Student: What are we starting from, and how does it sit?

Tutor: A nanobody against a peroxiredoxin from a Nitrospinota bacterium, with no dependable placement on its target. Structures and outcomes here are all computed, never measured.

Student: Here is the target: MSNGPTSGAQFVIFAHSGDYDRLYQVATLAVSASANGDDVRVILFFEALRRFADDDLDDTRLPASYGEEGSRIEARMKKARAHSVSDLIDTARQTGKLKLYACAAQVKFLDLSEEDLEGIVDEVISLPNFLKQTSGARTKLFI

And the starting nanobody: EVQLVESGGGLVQAGGSLRLSCVASGITLDSDRVAWYRQPPGNERDWVATIVFGIAAYADSVKGRFTVSRDNAKNTLYLQMNSLEPEDTATYYCWDRGNSIWGQGTLVTVSS

Here is the predicted structure of the unmutated complex.
């Protein structure tokens, strides 16, 4: 048994926001890193966790700060047939390189059951344990 | 009328190679939404490979052995399959998610 640090190129995303532009960025990074062979780990908090648990990732809720431009951006994405967030996450999962986590504290804050999370996340984990497992990550992003 | 037509399947010995083609008609292939799937006998369809944002992604079971590519001039998606194993035996399909269209499939049989 090796006593050295856990090997491998990990790509870690801490995702808080339920805003579509942020979820889109989480999904595009996850699929791109997965396709490049990285060990991709995404931990979900607060509104990001709620969007996954409610399975409504494709609702294009852009922040209100976009104003009227938000509607034009949404229309252009639809016209361009942009990938949906759910499609990108599914593709990343199919590589076998993506693992999704729910933060255990956030599961309690949001009053989510194991049934709510079945088929949605791969693991419910405490943040201290998640940080221990990912201490050697090459990339850590907060979105 | 929109159609996807796969070809290039057949019988091949283990360790051999085949190249599958998926030709689109009635649409321009969109590399972001077209993928290869396969259905082993008696099983469900499994994802094999896709091109997303210009990056090829592969199922672990085929990574390093299969290569997906596209020829825009021919409106064709390819799957180059090398080092074939008996467990690669399946009907191979291309899928266009944008129009929810499957091709008819092409059978690949890998003998030991």
């Amino acid at each position: 048994m090796s006593n050295g640090p856990t090997s491998g190129a990990q790509f870690v995303i801490f995702a808080h926001s339920g805003d579509y532009d942020r979820l889109y960025q989480v999904a595009t990074l996850a699929v791109s890193a997965s396709a490049n062979g990285d060990d991709v780990r995404v931990i979900l908090f607060f509104e990001a966790l709620r969007r996954f648990a409610d399975d409504d990732l494709d609702d294009t809720r852009l922040p209100a700060s976009y104003g009227e431009e938000g509607s034009r951006i949404e229309a252009r994405m639809k016209k361009a047939r942009a990938h949906s967030v759910s499609d990108l996450i599914d593709t990343a999962r199919q590589t076998g390189k993506l693992k999704l986590y729910a933060c255990a504290a956030q599961v309690k804050f949001l009053d989510l059951s194991e049934e709510d999370l079945e088929g949605i996340v791969d693991e419910v984990i405490s943040l201290p344990n998640f940080l221990k497992q990912t201490s050697g990550a090459r990339t850590k992003l907060f979105i | 009328e929109v159609q996807l037509v796969e070809s290039g399947g057949g019988l091949v010995q283990a360790g051999g190679s085949l190249r599958l083609s998926c030709v689109a008609s009635g649409i321009t292939l969109d590399s972001d939404r077209v993928a290869w799937y396969r259905q082993p006998p008696g099983n469900e369809r499994d994802w094999v490979a896709t091109i997303v944002f210009g990056i090829a992604a592969y199922a672990d079971s085929v990574k390093g052995r299969f290569t997906v590519s596209r020829d825009n001039a021919k409106n064709t998606l390819y799957l180059q399959m090398n080092s074939l194993e008996p467990e690669d035996t399946a009907t191979y399909y291309c899928w266009d998610r944008g129009n929810s269209i499957w091709g008819q499939g092409t059978l690949v049989t890998v003998s030991s």

Numbering runs sequentially along each chain, and swaps are always in the binder. Would ordering Y58L, D96R and R97A together give me a better binder?

Tutor: No, a predicted equivalent. Position 58 is in CDR2 and the other two in CDR3, but neither design settles on the target, so there are no contacts to compare. The start remains the working design.

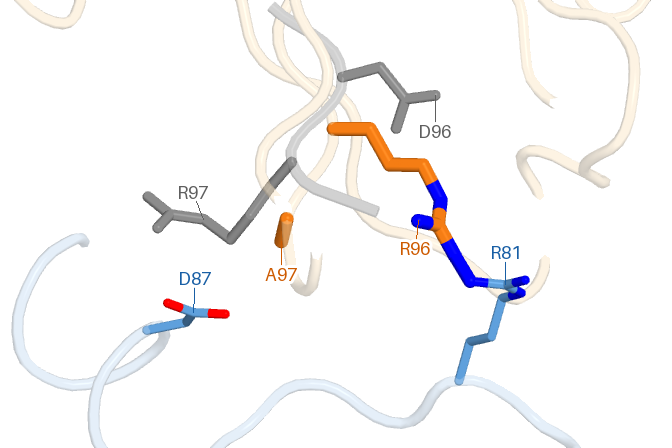
R97A and D96R near target Arg81 and Asp87, with old side chains gray, new ones orange and target residues blue. These views use one predicted model apiece and draw its polar contacts as dashes; a bond that most other predictions lack is treated as absent in the text.

Student: Does V52P with Y58L bind less or more avidly?

Tutor: Less avidly, by prediction, so we drop it. Proline might strain CDR2, but with both placements uncertain, contacts cannot explain the decline.

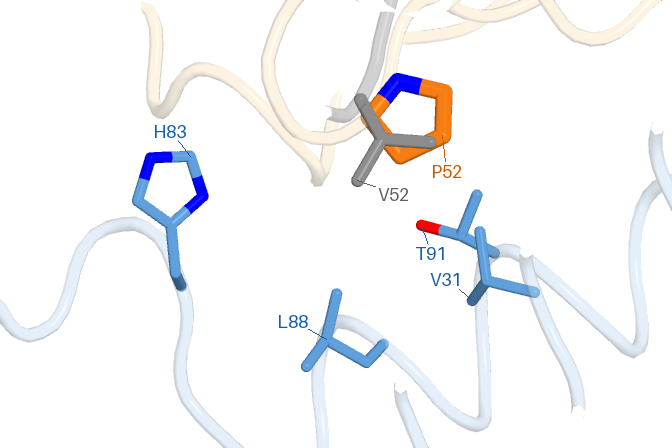
V52P with target Val31, His83, Leu88 and Thr91.

Student: Does binding survive D30A, S31N and V52I intact?

Tutor: Yes, it is predicted to improve, and this becomes the working design. A definite pose appears. In CDR2, Ile52 nestles against target His83 and Leu88. In CDR1, the backbone of Asn31 hydrogen-bonds to that histidine, while Ala30 has no lasting partner. A greasy side chain suits a leucine neighbour, but no single swap can claim the gain.

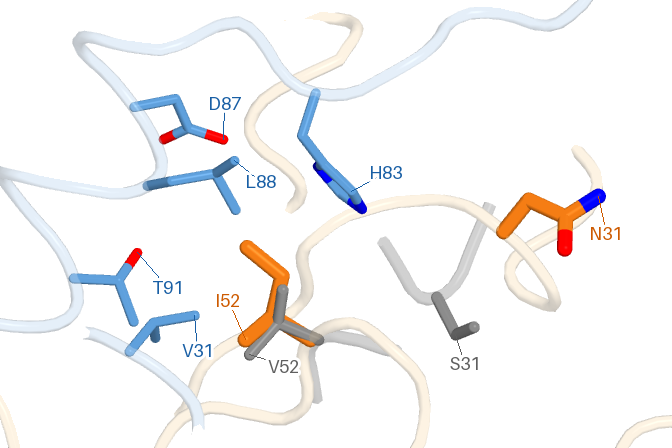
V52I and S31N with target Val31, His83, Asp87, Leu88 and Thr91.

Student: Characterise the effect of A57D with Y58E.

Tutor: Very unfavourable: predicted binding suffers badly. Ala57 in CDR2 rests on target Ala35, while Tyr58 has no consistent contact. With two acids there, the pose is lost, perhaps because a carboxylate is costly to bury against a methyl group.

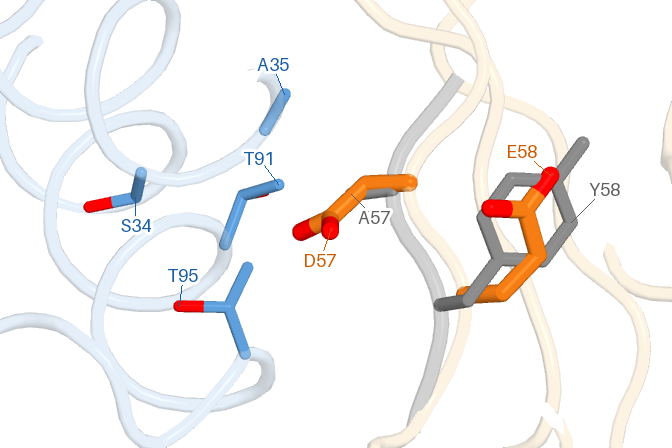
A57D and Y58E laid onto the earlier pose, with target Ser34, Ala35, Thr91 and Thr95.

Student: Is I52T with I55L a downgrade?

Tutor: Yes, a steep predicted downgrade. Ile52 lies against target His83 and Leu88, and Ile55, also in CDR2, against target Ser32. The variant has no reliable placement. Threonine brings a hydroxyl to a greasy contact and leucine moves a branch point; either could be responsible.

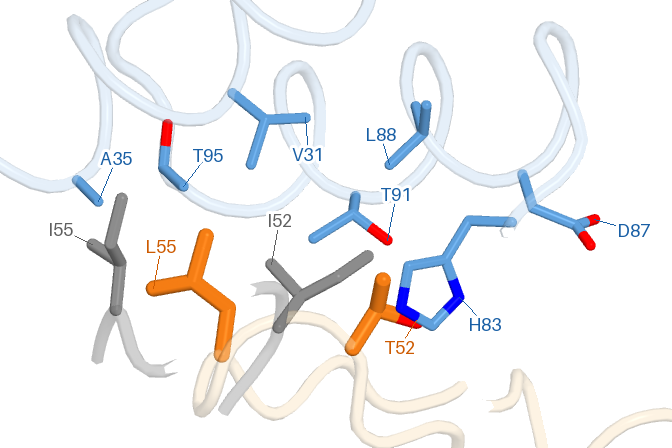
I52T and I55L with target Val31, Ala35, His83, Asp87, Leu88, Thr91 and Thr95.

Student: Would I52Q, G98R and N99W give me a better binder?

Tutor: No, a much worse one in the model, with no settled pose. Ile52 again turns polar. In CDR3, the Gly98 backbone hydrogen-bonds to target Arg81, which Asn99 only grazes. Arg98 might repel that arginine, and tryptophan adds considerable bulk.

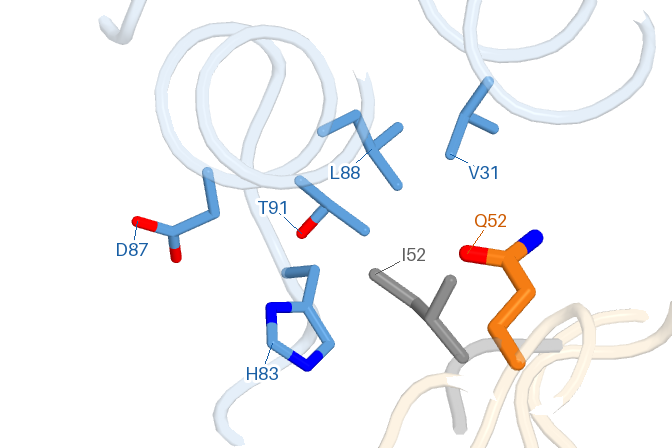
I52Q with target Val31, His83, Asp87, Leu88 and Thr91.

Student: Is R33K with R97K less or more avid?

Tutor: Far more avid, as predicted, and it becomes the working design. Arg33 in CDR1 forms a salt bridge with target Asp87 and hydrogen bonds with target Thr91 and Gln94. Lys33 keeps the Thr91 bond and lies against Asp87, now bonding to its backbone. In CDR3, Lys97 preserves the arginine's salt bridge to Asp87. Binder Ile55 also shifts from target Ser32 to the greasier Val31. Slimmer cations may seat better against this helix, though the contacts hardly explain so large a gain.

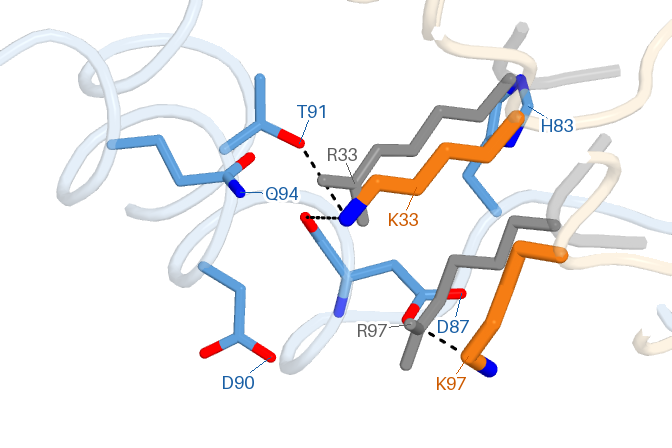
R33K and R97K with target His83, Asp87, Asp90, Thr91 and Gln94.

Student: Does binding survive T50N with I52D?

Tutor: No, it is predicted to weaken sharply, and the pose dissolves. Thr50 in CDR2 leans on target Thr91, and Ile52 now spans target His83, Asp87, Leu88 and Thr91. Aspartate would replace that hydrophobic contact with a negative charge beside Asp87, while asparagine lacks threonine's methyl.

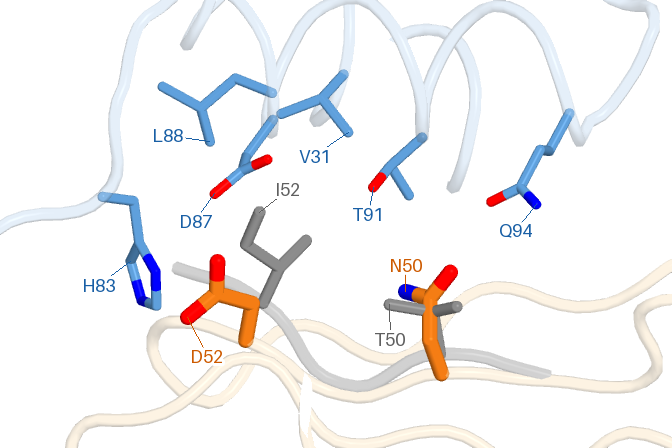
I52D and T50N laid onto the earlier pose, with target Val31, His83, Asp87, Leu88, Thr91 and Gln94.

Student: What is the effect of N31H with I55T?

Tutor: Strongly unfavourable in the prediction. Asn31 has its backbone bond to target His83, and Ile55 covers target Val31; afterwards, no placement is trustworthy. Histidine could in principle keep a backbone bond, so I suspect the smaller, more polar Thr55, without being able to separate them.

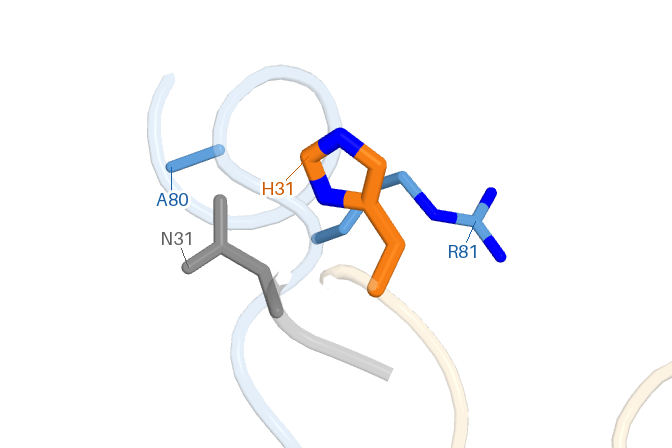
N31H with target Ala80 and Arg81.

Student: Should D32N with Y58F count as a downgrade?

Tutor: Yes, a predicted downgrade, though the pose holds. Asp32 in CDR1 forms a salt bridge with target Arg81, whereas neutral Asn32 merely brushes target His83. Either ring at 58 just skims target Thr95, so the lost charge is the likelier cause. New contacts don't compensate: binder Asn31 with target Arg81, binder Ile55 with target Ser32, and a salt bridge from binder Asp60 to target Lys97.

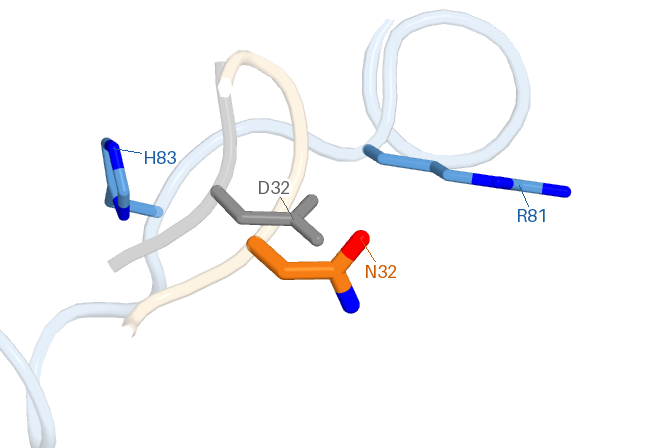
D32N with target Arg81 and His83.

Student: Would ordering T50S with Y58W get me a better binder?

Tutor: No, it is expected to be far worse, and it has no clear pose. Serine removes the methyl from Thr50, which sits against target Thr91. Tryptophan may also be too bulky where Tyr58 only skims target Thr95.

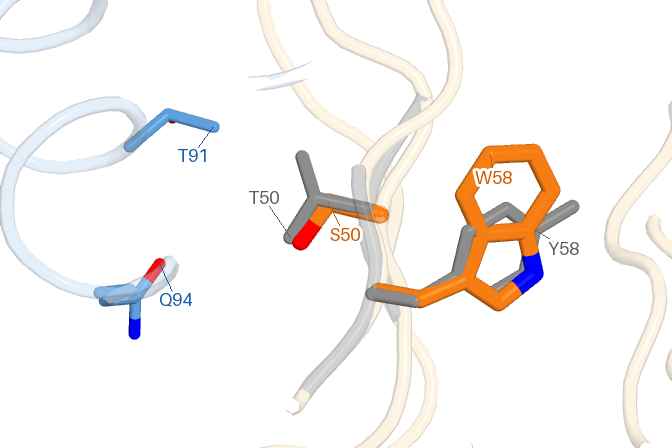
T50S and Y58W laid onto the earlier pose, with target Thr91 and Gln94.

Student: Do I52V, A57P and G98V make it less or more avid?

Tutor: Less avid, the model says. Val52 keeps target His83, Leu88 and Thr91 but loses Asp87. Pro57 presses on target Ala35 and Thr91, which alanine only brushes, and position 98 has no regular partner either way. Binder Asp60 pairs with target Lys97. These contacts reveal no obvious culprit.

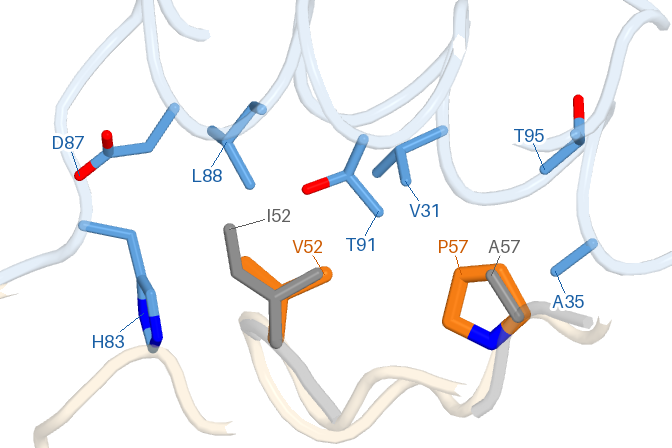
I52V and A57P with target Val31, Ala35, His83, Asp87, Leu88, Thr91 and Thr95.

Student: Does binding survive I52V with G98P?

Tutor: Yes, predicted binding is essentially intact, and the working design stays. Val52 again gives up only target Asp87, and Pro98 makes no persistent contact. Valine therefore seems adequate, which points to Pro57, or possibly Val98, in the previous variant.

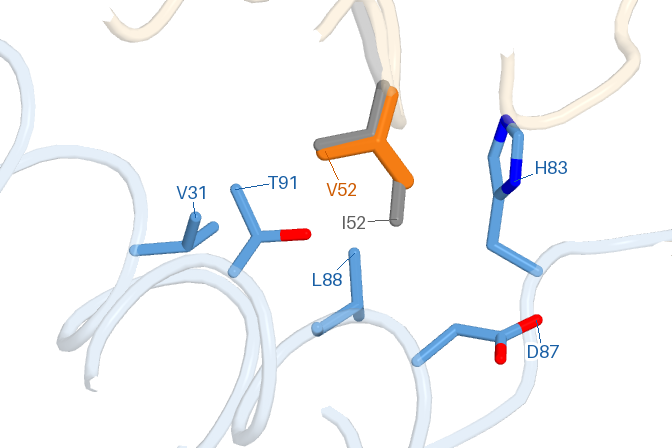
I52V with target Val31, His83, Asp87, Leu88 and Thr91.

Student: Characterise G98L with N99Q.

Tutor: Neutral: predicted binding is about unaltered, so we don't keep it. Leu98 reaches target Arg81, unlike the glycine, while Gln99 loses asparagine's faint touch there. An added contact need not bring a gain.

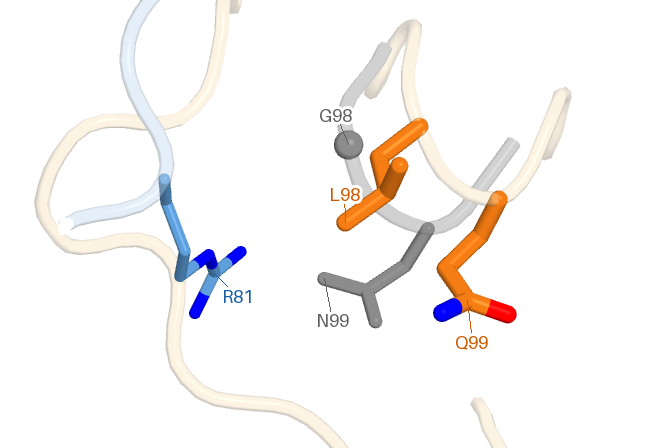
G98L and N99Q with target Arg81.

Student: Is F53L with A56L a downgrade?

Tutor: No, a predicted upgrade, and the new working design. In CDR2, Phe53 contacts target Thr28, His83 and Leu88, with a backbone bond to His83. Leu53 keeps Leu88 and exchanges the rest for target Ala82. Position 56 only grazes target Ala35, before and after. Binder Ile52 leaves His83, and binder Asp60 gains the salt bridge to target Lys97. Leucine may fit more comfortably than the ring, but neither swap is isolated.

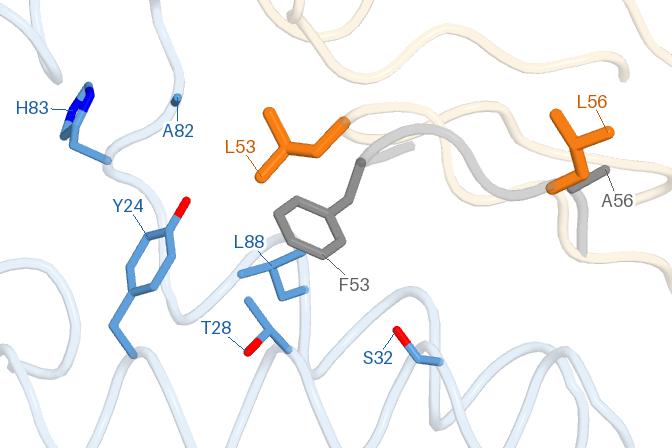
F53L and A56L with target Tyr24, Thr28, Ser32, Ala82, His83 and Leu88.

Student: Would D32F with A57Y give me a better binder?

Tutor: No, a far worse one by prediction, lacking any firm placement. Phenylalanine cannot replace Asp32's salt bridge to target Arg81, and tyrosine probably crowds the spot where Ala57 lightly meets target Ala35, Thr91 and Thr95.

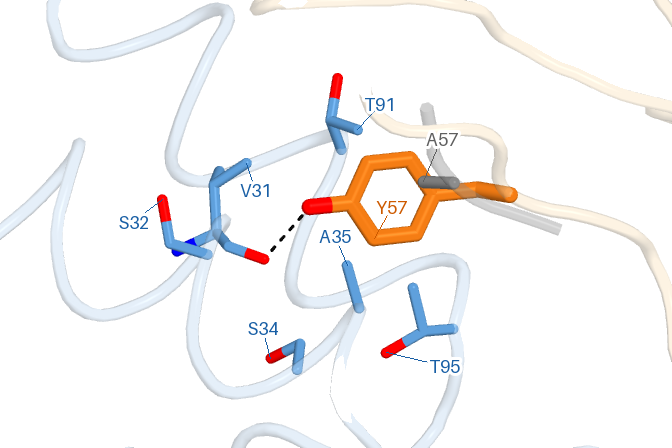
A57Y with target Val31, Ser32, Ser34, Ala35, Thr91 and Thr95.

Student: Which design comes out best overall?

Tutor: The one carrying D30A, S31N, R33K, V52I, F53L, A56L and R97K. It has a confident modelled interface and far better predicted binding than the start.

Its sequence is: EVQLVESGGGLVQAGGSLRLSCVASGITLANDKVAWYRQPPGNERDWVATIILGILAYADSVKGRFTVSRDNAKNTLYLQMNSLEPEDTATYYCWDKGNSIWGQGTLVTVSS

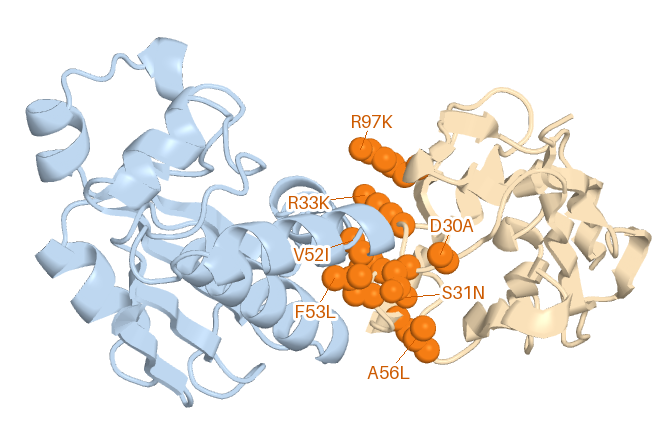
The final complex, with the target pale blue, the binder pale orange and side chains that differ from the start as orange spheres.

Student: So what does this target want from a binder?

Tutor: The predictions favor a hydrophobic CDR2 flanked by matched charges. Binder Thr50, Ile52 and Leu53 cover the target's helical Leu88 and Thr91 and the loop residue Ala82, while Ile55 meets target Val31. Valine also serves at 52.

Around that patch, they favor lysines at binder 33 and 97 beside target Asp87, and aspartate at binder 32 facing target Arg81, which Asn99 also hydrogen-bonds. The framework contributes too: binder Tyr37 bonds to target Gln94, Trp47 lies against target Gln94 and Thr95, Asp60 pairs with target Lys97, and Lys63 bonds to the backbone of target Ala35.

They disfavor polar residues at binder 52, losing the charge at 32, and replacing Thr50, Ile55 or the small Ala57. Those swaps all come in combinations, so each warning is an inference.